# A minibinder for a DUF2726 domain-containing protein

The target was a DUF2726 domain-containing protein from Sphingomonadales.

Target sequence: MQGQFSSRALLNKSEAILFSALDKAVIARNPDWQVMAQVSLGEFLASPDKDAYFAVNSKRVDFALMDEHCRVVHAIEYQGTGHHQGSAAARDAVKKEALRKAGIGYHEVVAGHTTPSELRALVEKLVPAG

Starting binder sequence: MPLILQFYEPFKKEMGPKLSKEEMRDMRRAVNLATTAYSAFSRAMEEKGVKLSEEEKVEVYRKMLLGFLEGVNPKLYEQVKDVLERLPQ

All structures and outcomes described here are a structural model's predictions, plausible but never measured.

## The first helix and the binder's outer surface

The first design combined I4M+A44E. Binder I4, in the first helix, rested against target C70, while A44, in the second, had no lasting target contact. Once these replacements were introduced, the binder became a tighter one in the prediction, and this became the working design. M4 reached target M36 and F44, binder L5 picked up C70, and E44 stayed clear of the target. The longer, flexible methionine plausibly fitted this nonpolar patch better, although its effect was not separated from that of A44E.

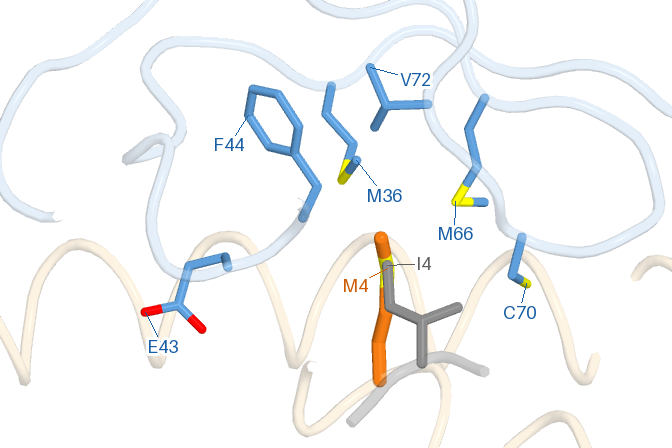
I4M near target M36, F44, M66 and C70, with the old side chain gray, the new one orange and target residues blue. Only one of the repeated predictions is pictured each time, with dashes for its possible hydrogen bonds; the description keeps to bonds found in a majority of the models.

E70K reversed a charge in the binder's third helix, where E70 made no regular contact with the target. With this replacement, binding was predicted to be poorer, and it was dropped. K70 was equally uninvolved, though binder M4 gained target M66 and binder N32 lost target M36. These shifts offered no clear explanation.

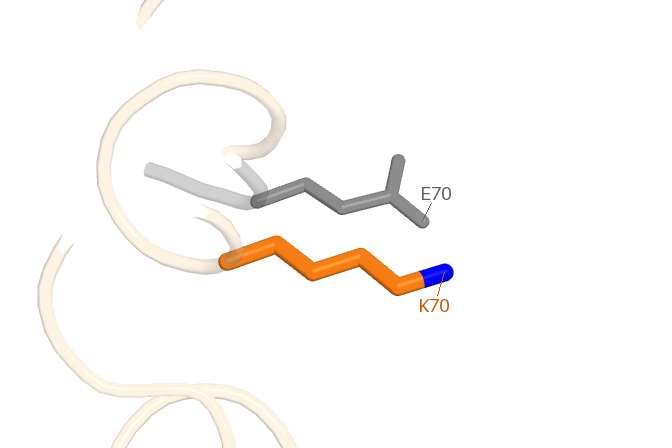
E70K, with no target residue near enough to be drawn.

## The second helix, from target P31 to E43

R25M+R28Q removed two arginines from the second helix, each salt-bridged to target D32. R25 also lay against target P31, and R28 met E68 and C70 and formed a backbone hydrogen bond with Q34. The predicted effect on binding was strongly unfavorable. The model could not place the binder reliably, perhaps because neutral side chains left target D32 without its charge partners. Neither replacement was kept.

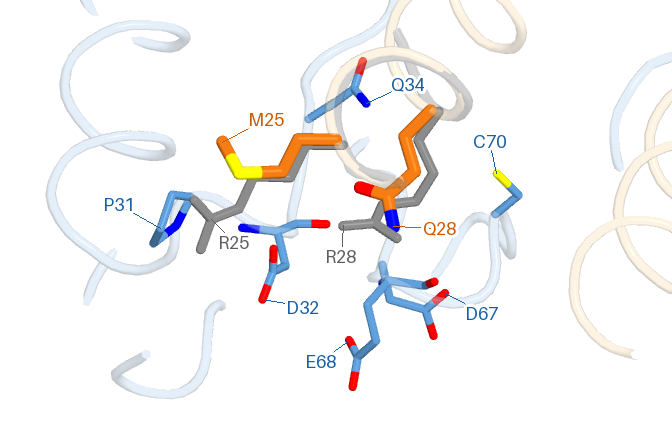
R25M+R28Q laid onto the earlier design's pose, near target P31, D32, Q34, E68 and C70.

S39T added a methyl group farther along that helix. Binder S39 sat against target V39 and E43 and hydrogen-bonded to target S40, including its backbone. Once S39T was introduced, the modelled binder became much weaker, so serine stayed. T39 touched target V39 and S40 but lost the hydrogen bonds and the E43 contact. Threonine also has a hydroxyl, but its branch probably made that group harder to position in a tight space.

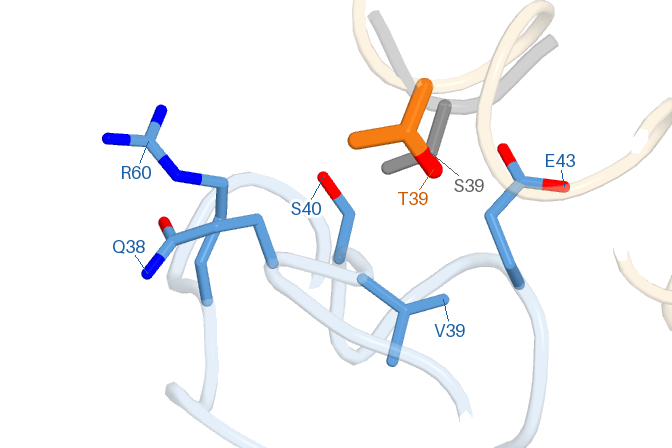
S39T beside target V39, S40 and E43.

M4F+S39Q enlarged both binder M4, which touched target M36 and F44, and the serine bonded to target S40. With both in place, binding was expected to be far poorer, and the pair was discarded. No dependable arrangement of the complex emerged. Either the rigid ring or the longer glutamine could have crowded the interface.

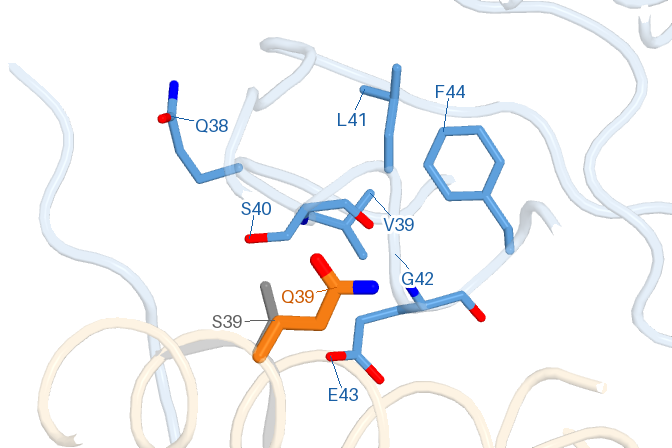
S39Q laid onto the earlier design's pose, beside target V39, S40, E43 and F44.

## The edges and the middle of the interface

K12E+E46R swapped charges at two edges. Binder K12, in the first helix, hydrogen-bonded to target H69, while binder E46, in the second, only grazed target S58. The computed effect on binding was strongly favorable, and this became the working design. E12 kept a hydrogen bond to H69 and also lay against it, R46 settled against S58, and binder R28 gained a hydrogen bond to the backbone of target E68. Glutamate may have suited the histidine better, and arginine's reach may have helped at S58, but neither was tested alone.

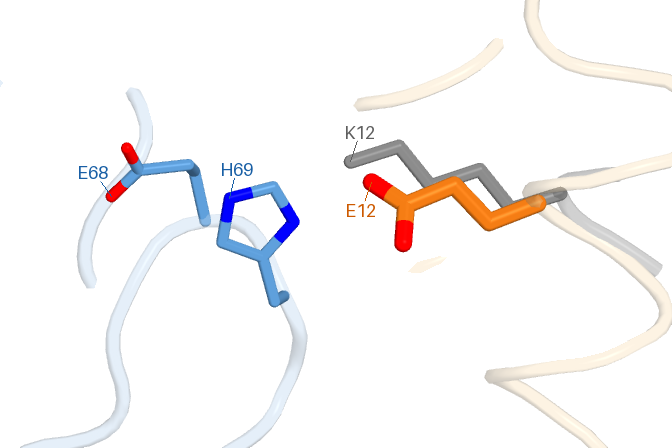
K12E next to target E68 and H69.

P2S+S39P changed binder P2, which touched target F44 and A46 from the N-terminal loop, along with the hydrogen-bonding S39. Once these were introduced, the binder became much weaker in the model, and both were set aside. S2 met target E43 and bonded to its backbone, while P39 retained only the E43 contact. Binder N32, Y38 and R43 also lost contacts. Proline has no hydroxyl and tends to distort helices, and serine offers little to a nonpolar patch, so both may have contributed.

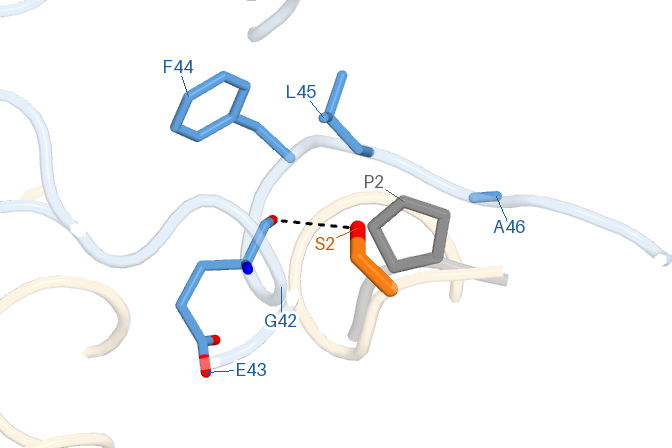
P2S near target E43, F44, L45 and A46.

E12D+V31M shortened the binder's partner for target H69 and lengthened binder V31, which rested on target C70. With these replacements, predicted binding was poorer, and the working design stood. M31 still touched C70, but D12 no longer held H69, probably for lack of reach. Binder L5 gained target R71, while M4 lost target F44 and R28 lost its bond to the E68 backbone.

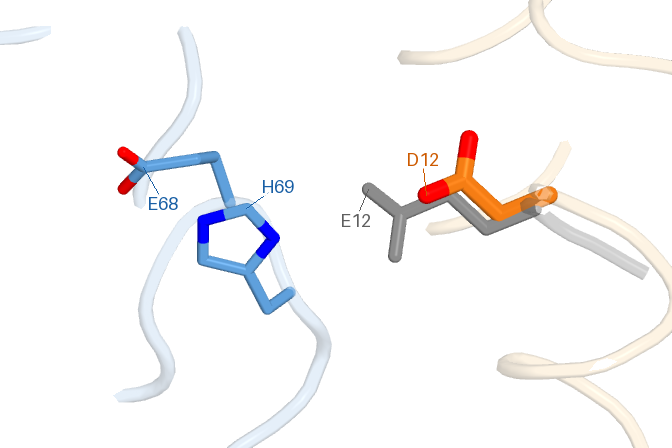
E12D near target E68 and H69.

R28G+V31W altered both second-helix residues that touched target C70, including the arginine that also engaged target D32, Q34 and E68. The predicted effect was strongly unfavorable, and neither was retained. The binder's placement became uncertain. Glycine removed the salt bridge and can loosen a helix, while tryptophan may have been too large for valine's space.

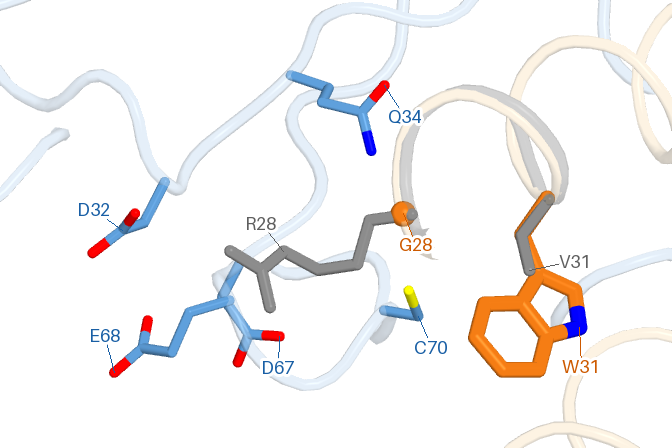
R28G+V31W near target D32, Q34, E68 and C70.

In R29L+R43H, binder R29 had only brushed target Q34, whereas binder R43 hydrogen-bonded to target S40 and lay against target R60 despite their like charges. Once the pair was introduced, the modelled binder became weaker, and the arginines stayed. L29 remained marginal, and H43 lost the S40 bond and scarcely reached R60. Any relief from repulsion apparently did not repay the lost contacts, although R29L could have shared the cost.

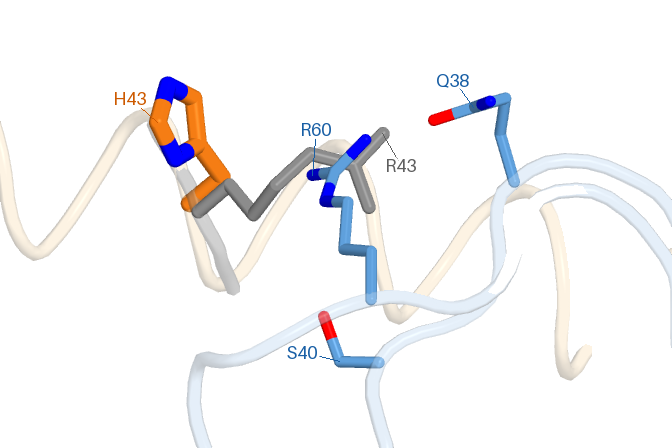
R43H near target Q38, S40 and R60.

E12K+S39V restored lysine at the binder position facing target H69 and removed the hydroxyl bonded to target S40. With both made, binding was expected to be far poorer, and the design was abandoned. The model found no trustworthy binding mode. Lysine had been compatible with one in earlier designs, so suspicion fell more on valine, which is branched like threonine and has no hydrogen-bonding group in its side chain.

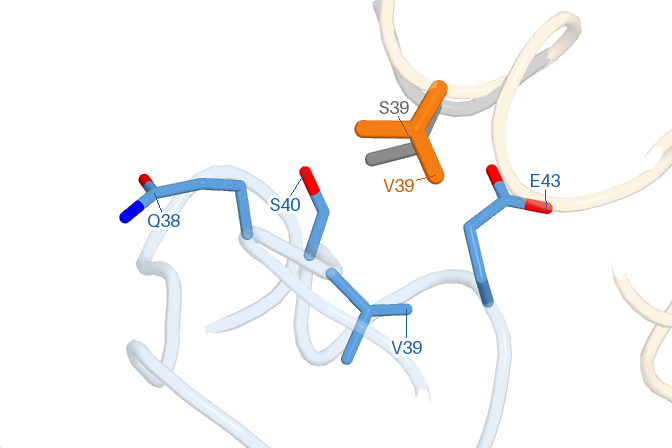
S39V beside target V39, S40 and E43.

N32Y+R46S changed the middle and far end of the second helix. Binder N32 hydrogen-bonded to target Q34 and the V35 backbone and touched M36, while R46 rested on target S58. The computed effect on binding was strongly unfavorable, so neither was carried forward. Y32 kept only M36, S46 lost touch with the target, and binder R28 gained a bond to the backbone of target D32. A bulky ring probably could not reproduce the small amide's bonds along the target strand, though the lost S58 contact may also have mattered.

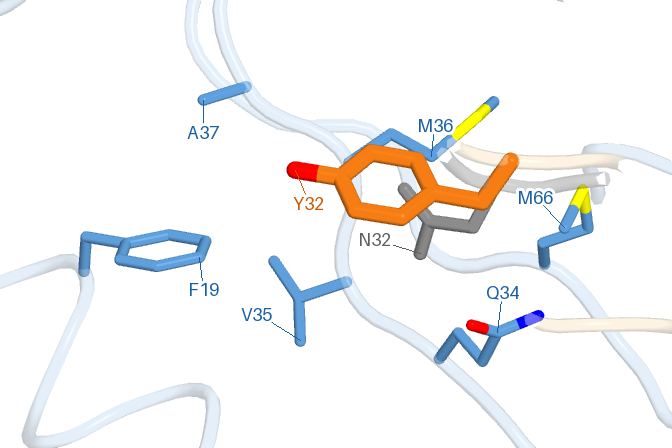
N32Y near target Q34, V35, M36 and M66.

R28Y+R43Y put aromatic rings in place of the binder arginines that engaged target D32 and, at the other end, S40 and R60. Once they were introduced, the predicted binder became much weaker, and both were dropped. No reliable complex was obtained. Tyrosine lacks arginine's charge and flexibility, which could have hurt at either site.

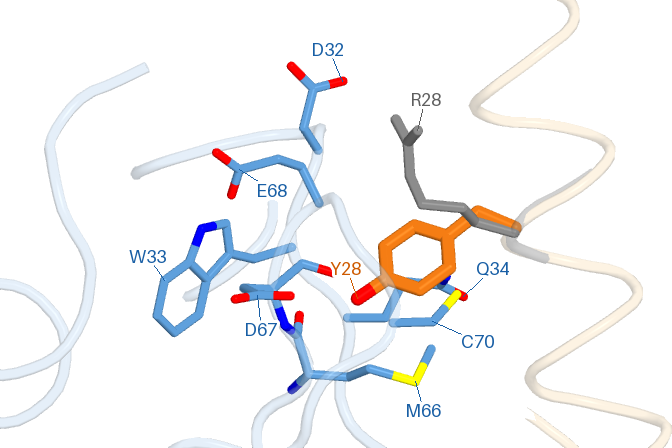
R28Y laid onto the earlier design's pose, near target D32, Q34, E68 and C70.

E12D+S39T revisited the binder residues hydrogen-bonded to target H69 and S40. With this combination, modelled binding was poorer, and the working design was unchanged. D12 hardly reached H69, and R28 again lost its bond to the target E68 backbone. This time T39 kept the S40 backbone bond, though not the other bond or the E43 contact. That might explain why the loss was milder than with S39T alone, but the working design had also changed in between.

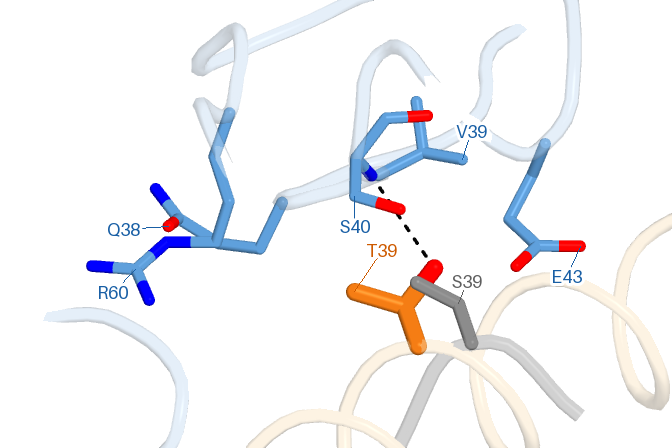
S39T beside target V39, S40, E43 and R60.

## The N-terminal loop and the contacts around target M36 and C70

P2I replaced only the binder proline that touched target F44 and A46. Its predicted effect on binding was favorable, and it entered the working design. I2 kept both contacts and added target L45. Elsewhere, binder L5 gained target R71 and N32 gained target M66, while R28 gave up its bond to the E68 backbone. The larger hydrophobic side chain probably covered this nonpolar patch more fully.

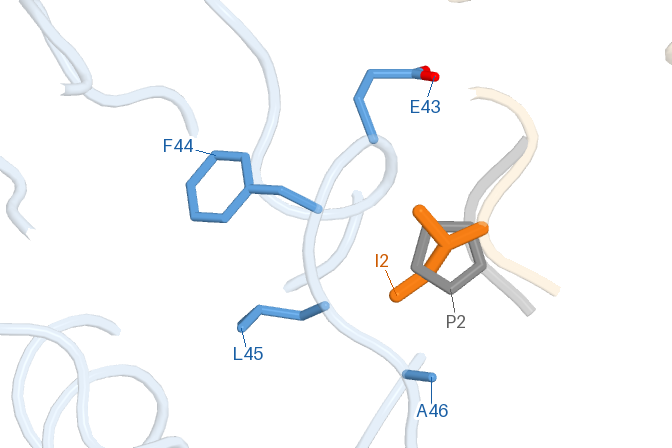
P2I against target F44, L45 and A46.

T35R lengthened a second-helix residue that lay against target M36 and E43. Once it was introduced, the modelled binder became much weaker, so threonine stayed. R35 kept M36, formed a salt bridge with E43 and bonded to the backbone of target A37. However, binder I2 lost target L45 and A46, and binder V31 lost target C70. Accommodating arginine seemed to disturb nonpolar contacts worth more than its new polar ones.

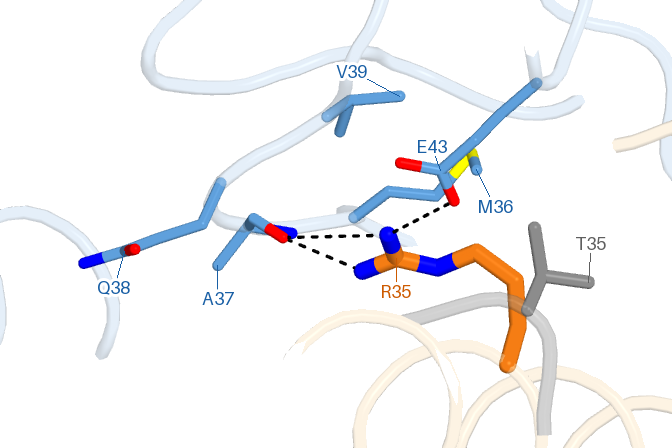
T35R near target M36, A37 and E43.

V31W+S42H enlarged binder V31, against target C70, and binder S42, which only skimmed target E43. With both made, binding was predicted to be far poorer, and neither was kept. H42 hydrogen-bonded to E43, but W31 had little contact with C70. Tryptophan again appeared to fit badly, although it was never tried alone.

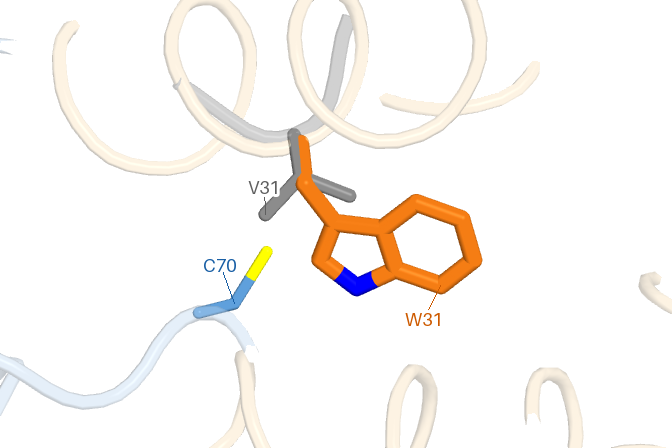
V31W near target C70.

E9D+R28I shortened binder E9, salt-bridged to target R71, and replaced the arginine that engaged target D32, Q34, E68 and C70. The computed effect on binding was unfavorable, and the pair was dropped. D9 kept its salt bridge, while I28 touched Q34, E68 and C70 without arginine's polar bonds. Binder K21 now paired with target D32, and binder Y8 bonded to the E68 backbone, though N32 lost some packing. This partial compensation may explain why the design fared less badly than the others lacking R28.

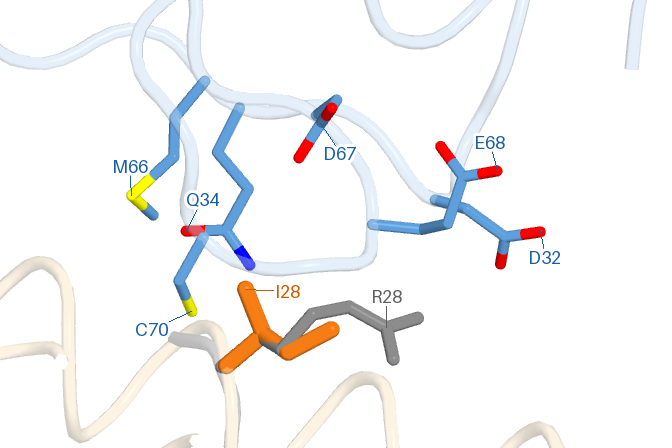
R28I near target D32, Q34, E68 and C70.

## The complete interface

The best design overall carried P2I+I4M+K12E+A44E+E46R. It was predicted to bind far better than the starting binder, with a confidently modelled interface.

Final binder sequence: MILMLQFYEPFEKEMGPKLSKEEMRDMRRAVNLATTAYSAFSREMREKGVKLSEEEKVEVYRKMLLGFLEGVNPKLYEQVKDVLERLPQ

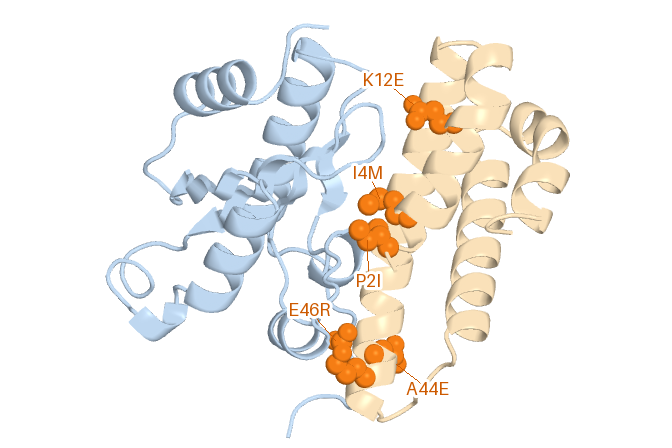
The final complex, with the target pale blue, the binder pale orange and side chains that differ from the start shown as orange spheres.

## What this target wants from a binder

The predictions favored hydrophobic side chains near the binder's N-terminus: isoleucine at position 2 for target F44, L45 and A46, and methionine at 4, which finally lay against target M66 and C70. Binder L5, Y8 and a compact V31 also surrounded C70.

Along the second helix, they favored arginines at 25 and 28 for target D32, asparagine at 32 for target Q34 and the V35 backbone, a small threonine at 35, and serine at 39 for target S40. Every design that replaced R28 or S39 fared worse. At the edges, the preferred set was E9 for target R71, E12 for H69, R43 beside R60 and R46 for S58, although these were only ever changed in pairs.

The predictions argued against bulk at binder positions 31, 32 and 35, branching at 39, and shortening at 12, with the firmest evidence coming from the single replacements at 35 and 39. A new salt bridge or hydrogen bond was not enough when existing contacts were lost alongside it.